# Nanobody mutations against an anti-sigma F factor antagonist

The target is the anti-sigma F factor antagonist from Eubacteriales.

Target sequence: MKIECKKINRTLLVKLYGEIDHHYTEDIRDKIDREFNKQGCNNIILDFEDVGFMDSSGIGMIIGRYKIAQEKGGKACAFGLKDNAKRIFDMSGLNKLIACFQTKEEAINSI

Starting nanobody, numbered sequentially along the chain: EVQLVESGGGLVQTGGSLRLSCTASGSTSFDARIGWYRQVPGTQYELVAGIIDPDFIIYEDSVKGRFTISRDNAKNTLYLQMNSLKPEDTGMYYCAGLSIGSDRISWGQGTQVTVSS

The two are predicted to dock like this:
Amino acid sequence: MKIECKKINRTLLVKLYGEIDHHYTEDIRDKIDREFNKQGCNNIILDFEDVGFMDSSGIGMIIGRYKIAQEKGGKACAFGLKDNAKRIFDMSGLNKLIACFQTKEEAINSI
Amino acid sequence: EVQLVESGGGLVQTGGSLRLSCTASGSTSFDARIGWYRQVPGTQYELVAGIIDPDFIIYEDSVKGRFTISRDNAKNTLYLQMNSLKPEDTGMYYCAGLSIGSDRISWGQGTQVTVSS
């Protein structure tokens, strides 16, 4: 499990790699939150293109980032969800809170 | 293996109330990602209300302000209080959830809610 963060204006683009499970979610949350605050961002885009698996712990990680963006008056969205991760995302009801796009360009244009 | 059993459905008039219960049993603890779903004819299950994270609750827009989800961990029971019921709320209501660290969804058998005019 690996993450990369990139600032685009006031948006933090977070790319996630591998499997999002209970073992890694605390470290993922801590790194994202530190970068978000230090960079002075209000928006978050989550990139799932290289995520092959997500269990229920990934839901909490995503909601936490939604809350942080909302506290700053910003938006959170996602792109690149596929297969298992898409199924878990939709079943949890996250698609009612967070817009999900197919491509990076669509996600960036939405903010 | 966890089993989910719904109860509390029935026939009620428009404007009435029902309280659904979902009790978990088995060797797996009641997980934190659990909710109520209903089946809209000709479509997939739709989330009605969910407890996604210990302090985060989601409601479907059409039920906000009328339905309240709650949970009693000591009884391993999830509740859905349904007030101001409308004919559009008619459907089969299911309890479903994910165990912590799992991508497998456990479903109950459902309880019928019918709201008459």
């Amino acid at each position: 499990m690996k993450i990369e963060c990139k600032k685009i204006n006031r948006t933090l683009l977070v790319k996630l790699y591998g499997e999002i499970d209970h073992h890694y979610t605390e470290d993922i949350r801590d790194k994202i939150d530190r970068e978000f605050n230090k960079q002075g961002c209000n928006n978050i885009i989550l990139d799932f293109e290289d995520v092959g698996f997500m269990d229920s712990s990934g839901i909490g990680m995503i909601i936490g980032r939604y809350k942080i963006a909302q506290e700053k008056g910003g938006k959170a969205c996602a792109f690149g969800l596929k297969d298992n991760a898409k199924r878990i995302f939709d079943m949890s009801g996250l698609n009612k809170l967070i817009a999900c796009f197919q491509t990076k360009e669509e996600a960036i244009n939405s903010i | 293996e966890v089993q989910l059993v719904e109860s509390g459905g029935g026939l009620v008039q428009t404007g009435g109330s029902l309280r659904l219960s979902c009790t978990a049993s088995g060797s797996t603890s009641f997980d934190a990602r659990i909710g109520w779903y209903r089946q809209v004819p000709g479509t997939q299950y739709e989330l009605v209300a969910g407890i996604i994270d210990p302090d985060f609750i989601i409601y479907e827009d059409s039920v906000k302000g009328r339905f309240t989800i709650s949970r009693d961990n000591a009884k391993n029971t999830l509740y859905l209080q349904m007030n101001s019921l409308k004919p559009e709320d008619t459907g089969m209501y299911y309890c479903a959830g994910l165990s912590i660290g799992s991508d497998r969804i456990s479903w109950g058998q459902g309880t019928q809610v019918t709201v008459s005019s």

All structures and mutation effects here are inferred from computer predictions, not measured.

## Trial 1: Ile52 to Trp, Leu98 to Thr, Asp103 to Phe

Could you tell me whether these binder mutations improve predicted affinity? No, it drops, and no reliable pose emerges. Originally, Ile52 in CDR2 meets target Ile63, while in CDR3 Leu98 meets target Ser56 and Ile88, and Asp103 pairs with target Arg87 and Asn84. Phenylalanine cannot keep that salt bridge, though any of the changes may be responsible.

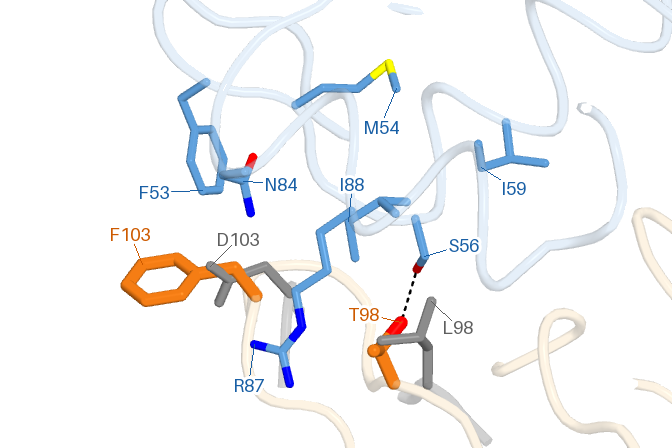
Binder Asp103 to Phe and Leu98 to Thr near target Ser56, Arg87 and Ile88, with old side chains gray, new ones orange and target residues blue. Here and below, any dashes link polar atoms that lie close in one sampled model; the text counts only contacts that most of the models share.

## Trial 2: Phe56 to Ile, Leu98 to Asn

Would swapping the starting design for this variant improve predicted binding? No, it is a setback, with an uncertain pose. Binder Phe56 in CDR2 had rested against target Ile63, Tyr66, Lys67 and Leu97. Isoleucine covers less surface, and polar Asn98 may be a poor partner for target Ile88.

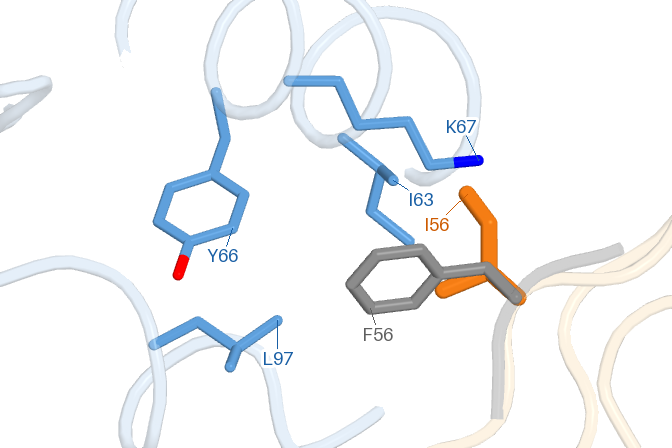
Binder Phe56 to Ile, overlaid on the earlier pose, near target Ile63, Tyr66, Lys67 and Leu97.

## Trial 3: Ile52 to Leu, Phe56 to Val, Ile57 to Lys

What is the expected affinity change? An increase, making this the working design. Binder Leu52 keeps target Ile63 and also reaches Ser92 and Leu94. Binder Val56 retains only target Leu97, and position 57 makes no lasting contact either way. Binder Asp55 gains a salt bridge to target Lys67. The ring at 56 is evidently dispensable here, which casts suspicion on Asn98 in trial 2.

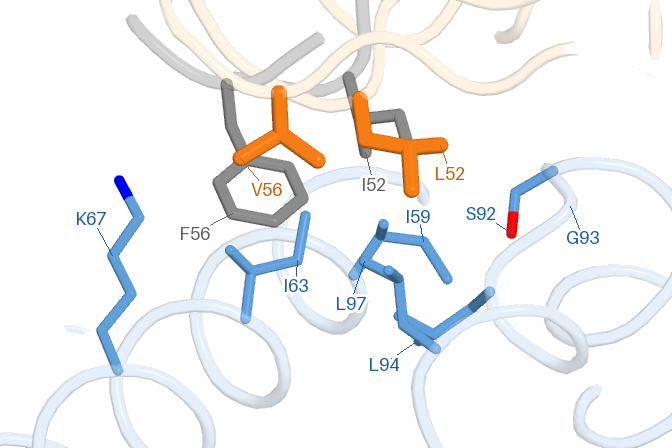
Binder Ile52 to Leu and Phe56 to Val near target Ile63, Ser92, Leu94 and Leu97.

## Trial 4: Asp55 to Tyr, Gly101 to His, Asp103 to Phe

Do these mutations improve predicted affinity? No, it drops sharply, leaving no dependable pose. Aromatic rings replace the binder acids that paired with target Lys67 and Arg87. Histidine may also crowd CDR3 where Gly101 grazed target His22 and Asp55.

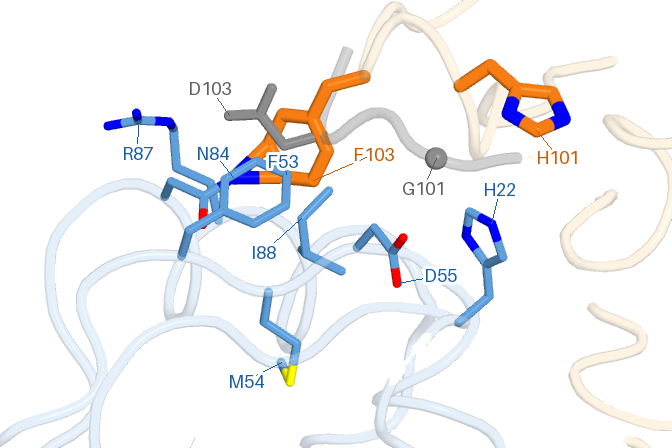
Binder Asp103 to Phe and Gly101 to His near target His22, Asp55 and Arg87.

## Trial 5: Arg33 to Leu, Ile58 to Val, Gly101 to Leu

Would this variant be expected to outperform the working design? No, it is a large setback, and its placement is unclear. Leucine cannot reproduce the hydrogen bond from Arg33 in CDR1 to the backbone of target Ser56. Valine shortens the CDR2 side chain lying against target Lys96 and Leu97, and binder position 101 again acquires bulk it may not accommodate.

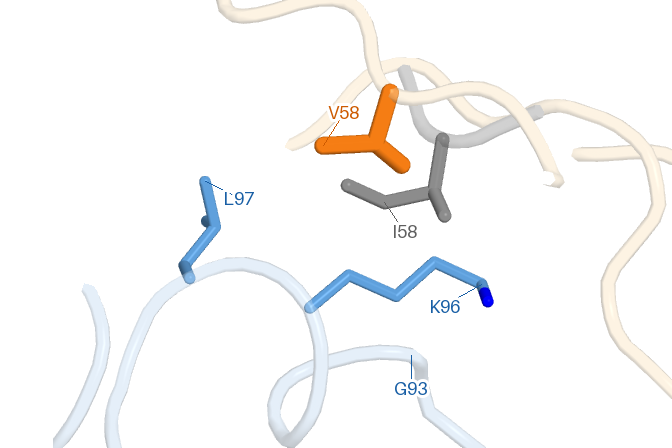
Binder Ile58 to Val near target Gly93, Lys96 and Leu97.

## Trial 6: Leu98 to Gly, Asp103 to Pro

How is affinity expected to change? It decreases, and the pose is unresolved. Glycine removes the binder side chain covering target Ser56 and Ile88, while proline offers no charge for target Arg87. Both could also reshape CDR3.

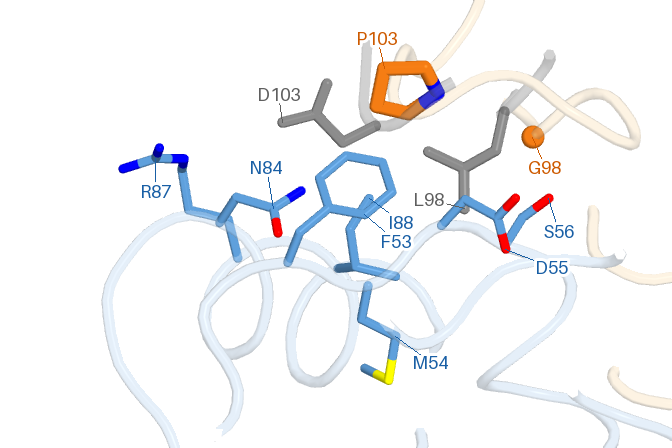
Binder Asp103 to Pro and Leu98 to Gly near target Ser56, Arg87 and Ile88.

## Trial 7: Leu52 to Ser, Ser102 to His

Can you say whether this pair raises predicted affinity? No, affinity falls steeply, with no trustworthy pose. Small, polar serine probably cannot fill the space binder Leu52 occupied among target Ile63, Ser92 and Leu94. Histidine enlarges a CDR3 residue that only brushed target Asp55 and Ser56.

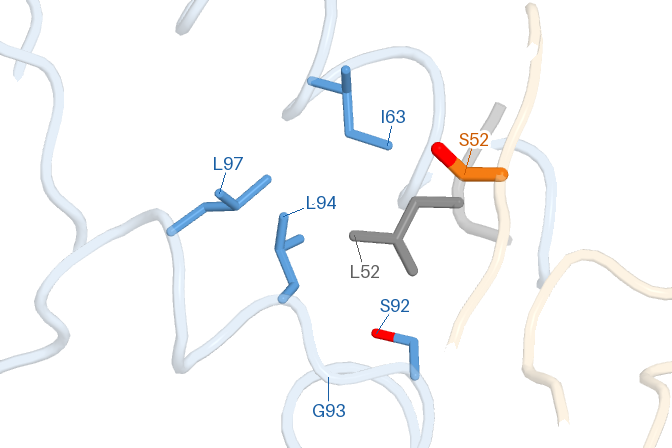
Binder Leu52 to Ser, overlaid on the earlier pose, near target Ile63, Ser92 and Leu94.

## Trial 8: Asp31 to Glu, Leu98 to Ile

Would switching to this variant improve predicted binding? No, it is a lateral change, so the working design stays. Binder Ile98 meets target Ser56 and Ile88 just as leucine did, suggesting that either hydrophobic shape fits. In CDR1, Glu31 gives up only a glancing contact with target Ser56.

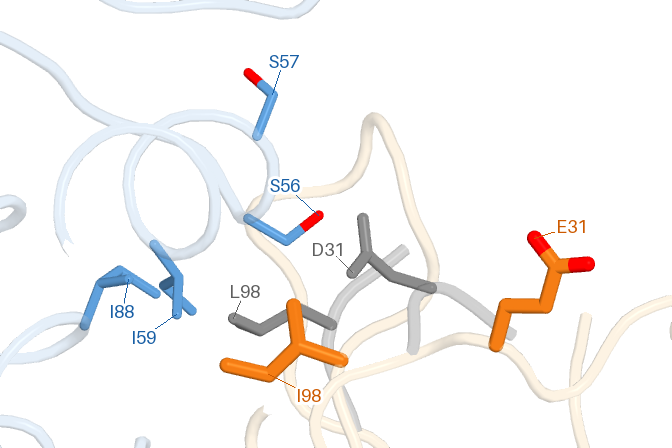
Binder Leu98 to Ile and Asp31 to Glu near target Ser56 and Ile88.

## Trial 9: Asp53 to Tyr, Asp55 to Ser, Asp103 to Glu

What affinity change is expected here? A large decrease, without a credible pose. Binder Asp53 and Asp55 both formed salt bridges with target Lys67, and both lose their charge. Glu103 stays negative, but its extra length may misalign it with target Asn84 and Arg87.

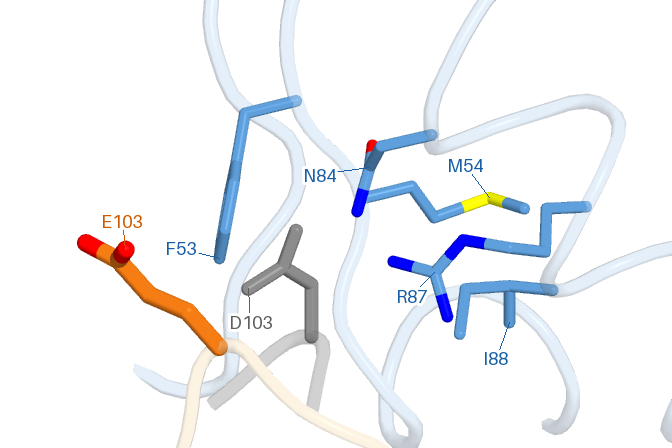
Binder Asp103 to Glu, overlaid on the earlier pose, near target Phe53, Asn84 and Arg87.

## Trial 10: Ser29 to Ile, Arg33 to Phe, Ile58 to Val

Do these mutations raise predicted affinity? No, it holds about steady, and they are not kept. Binder position 29 stays off the interface, Phe33 trades target Ser56 and Ile59 for Ser92, and Val58 keeps target Lys96 and Leu97. Binder Ala32 and Ser102 pick up contacts with target Ser56, while the bonds to target Lys67 and Asn84 disappear. Tolerance at 33 and 58 makes Leu101 the likelier problem in trial 5.

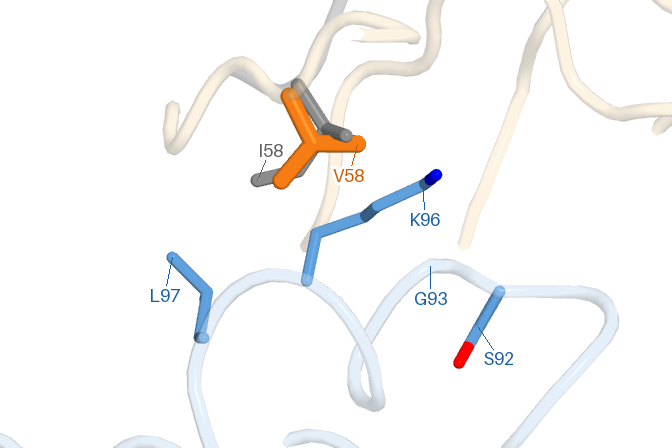
Binder Ile58 to Val near target Ser92, Lys96 and Leu97.

## Trial 11: Asp31 to Gln, Leu52 to Gln, Ser102 to Asn

Would this variant beat the working design in predicted binding? No, it is a major setback, with no settled pose. Binder Asp31 and Ser102 had only light contacts around target Ser56, whereas Gln52 would bring a polar amide to hydrophobic target Ile63 and Leu94. As in trial 7, positions 52 and 102 change together, so their effects cannot be separated.

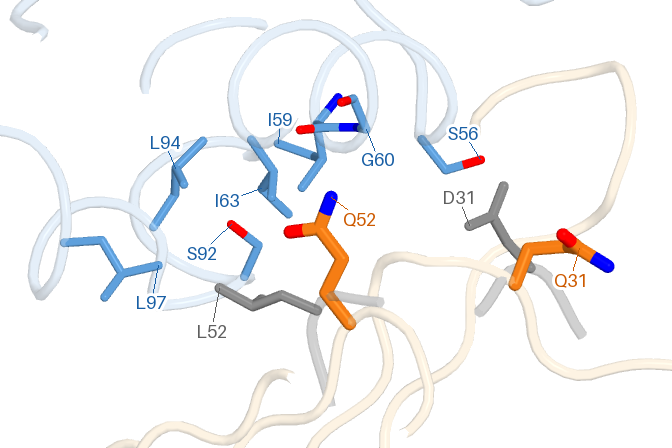
Binder Leu52 to Gln and Asp31 to Gln, overlaid on the earlier pose, near target Ser56, Ile63 and Leu94.

## Trial 12: Pro54 to Leu, Ile105 to Phe

What is the expected effect on affinity? An increase, and both mutations join the working design. In CDR2, Leu54 lightly touches target Ile63 and Lys67, where proline made no lasting contact. In CDR3, Phe105 leaves target Ile88 but keeps Met91, whose sulfur-containing side chain often suits aromatic rings. Binder Asp53 now lies against target Gly60, and both salt bridges to target Lys67 vanish, so they appear nonessential.

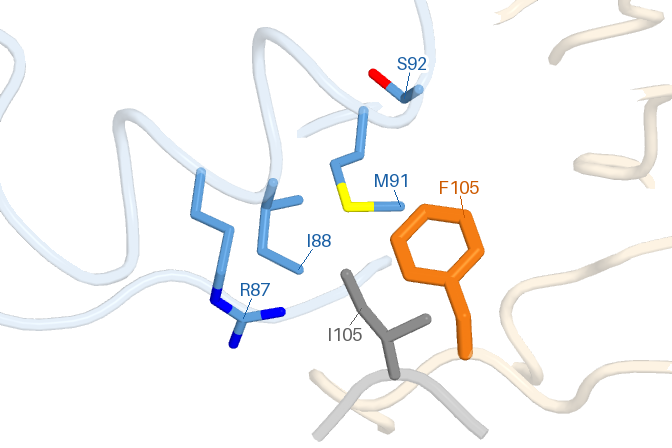
Binder Ile105 to Phe near target Ile88 and Met91.

## Trial 13: Asp53 to Ile, Tyr59 to Trp, Leu98 to His

Could you tell me whether predicted affinity improves? No, it drops greatly, and the pose becomes uncertain. Branched isoleucine may fit badly where binder Asp53 met target Gly60 and Ile63. Binder Tyr59 in CDR2 only skimmed target Lys96, while His98 again puts a polar group where leucine covered target Ile88.

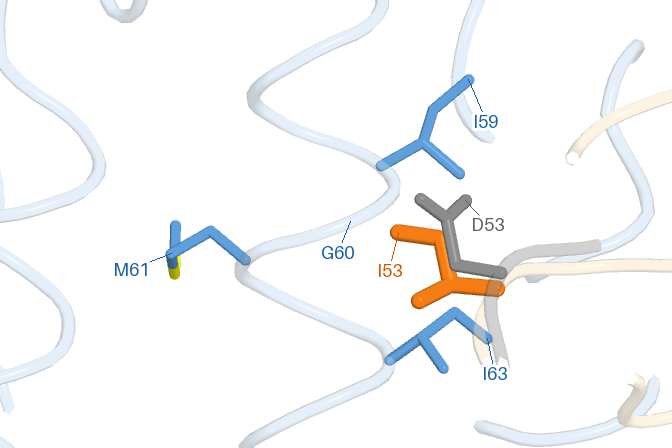
Binder Asp53 to Ile, overlaid on the earlier pose, near target Gly60 and Ile63.

## Trial 14: Ile100 to Phe, Phe105 to Ile

Would adopting this variant improve predicted binding? No, it is a setback. In CDR3, Phe100 meets target His22, where isoleucine had grazed target Ser56. The restored Ile105 still touches target Met91, and binder Asp103 gains contacts with target Arg87 and Ile88. These contacts do not explain the decline, although it fits a preference for Phe105.

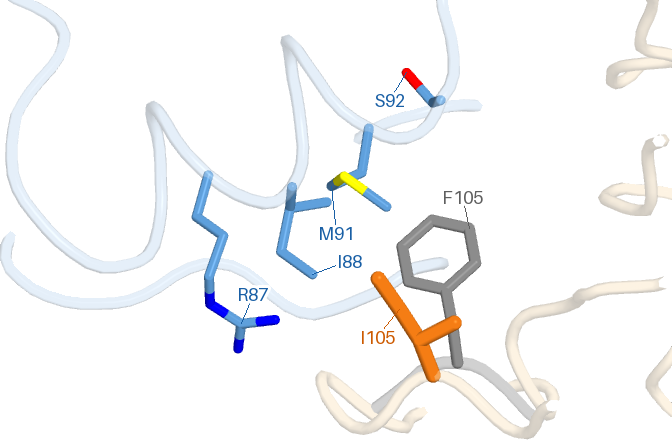
Binder Phe105 to Ile near target Arg87, Ile88 and Met91.

## Trial 15: Arg33 to Asn, Asp53 to Gln

What change in affinity is expected? An increase, giving a new working design. Binder Asn33 only brushes target Ser56 and Ile59, giving up arginine's hydrogen bond to the Ser56 backbone. Binder Gln53 now bonds to that backbone, keeping target Gly60 but leaving Ile63. Its longer, neutral side chain seems to take over the role, though neither mutation is tested alone.

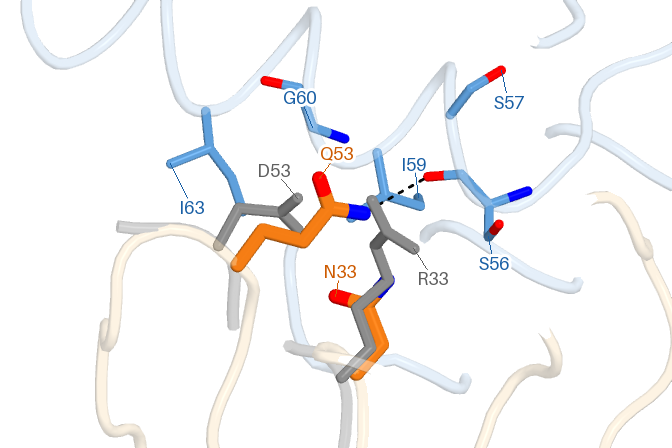
Binder Asp53 to Gln and Arg33 to Asn near target Ser56, Ile59 and Gly60.

## Trial 16: Leu98 to Arg, Asp103 to Glu

Does this pair improve predicted affinity? No, it plunges, and no convincing pose remains. Binder Arg98 would bring a long, charged side chain to target Ile88. Glu103 may again overshoot the position where aspartate engaged target Phe53, Asn84 and Arg87.

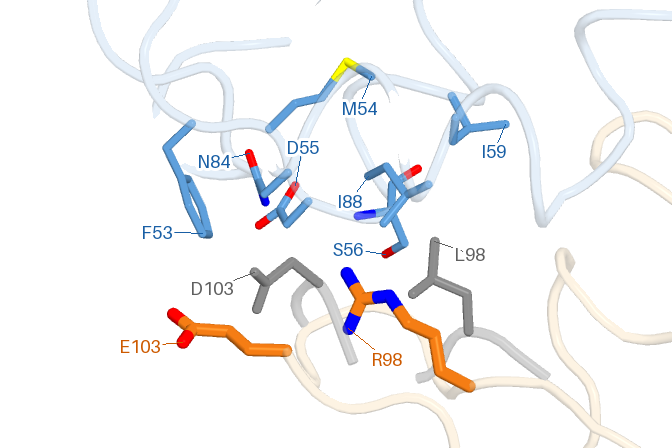
Binder Asp103 to Glu and Leu98 to Arg, overlaid on the earlier pose, near target Phe53, Asn84 and Ile88.

## Trial 17: Asp31 to Thr, Ser102 to Ile, Phe105 to Pro

Would replacing the working design with this variant help predicted binding? No, it is a step back. Binder position 31 remains out of contact, and Ile102 loses serine's backbone-to-backbone hydrogen bond with target Ser56. Binder Pro105 and framework Trp107 both lose target Met91, suggesting that CDR3 has shifted.

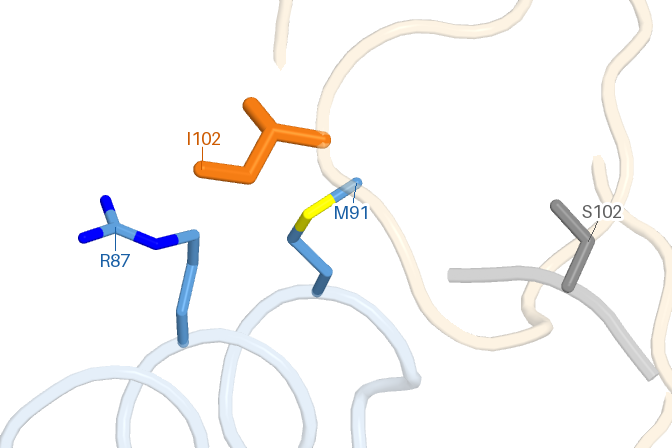
Binder Ser102 to Ile, with the old binder overlaid on the new pose, shown with target Arg87 and Met91.

## What the predictions favor

The best design comes from trial 15 and includes the mutations from trials 3 and 12. It has a confidently modelled interface and is predicted to bind far better than the start.

Final sequence: EVQLVESGGGLVQTGGSLRLSCTASGSTSFDANIGWYRQVPGTQYELVAGILQLDVKIYEDSVKGRFTISRDNAKNTLYLQMNSLKPEDTGMYYCAGLSIGSDRFSWGQGTQVTVSS

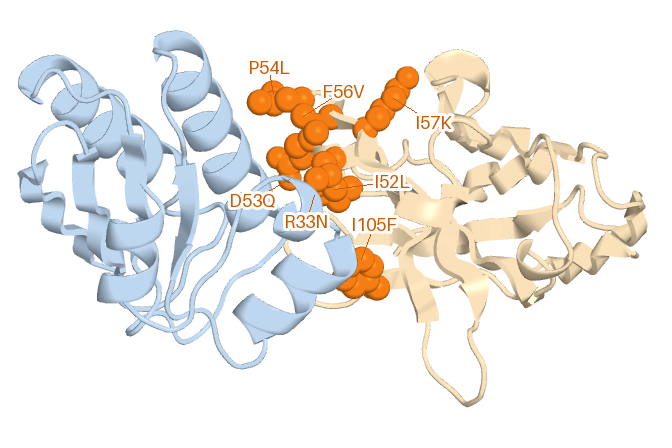
The final complex, with the target pale blue, the binder pale orange and side chains that differ from the start as orange spheres.

The predictions favor an aliphatic CDR2 face, with binder Leu52, Leu54, Val56 and Ile58 covering the target surface around Ile63, Leu94 and Leu97. Target Ser56 is a hub for hydrogen bonds, from the side chain of binder Gln53 and the backbone of Ser99, Gly101 and Ser102. Binder position 98 suits leucine or isoleucine against target Ile88, and 103 suits aspartate against target Asn84 and Arg87. Target Met91 is held by aromatic binder Phe105 and Trp107, with framework Tyr37 bonding to its backbone.

Binder Arg33 and the salt bridges to target Lys67 appear expendable. Because the mutations come in groups, the warnings are inferences: the predictions disfavor polar or very bulky residues at binder position 52, polar, charged or tiny ones at 98, larger ones at 101 and 102, proline at 105, and every replacement tried for Asp103, even glutamate.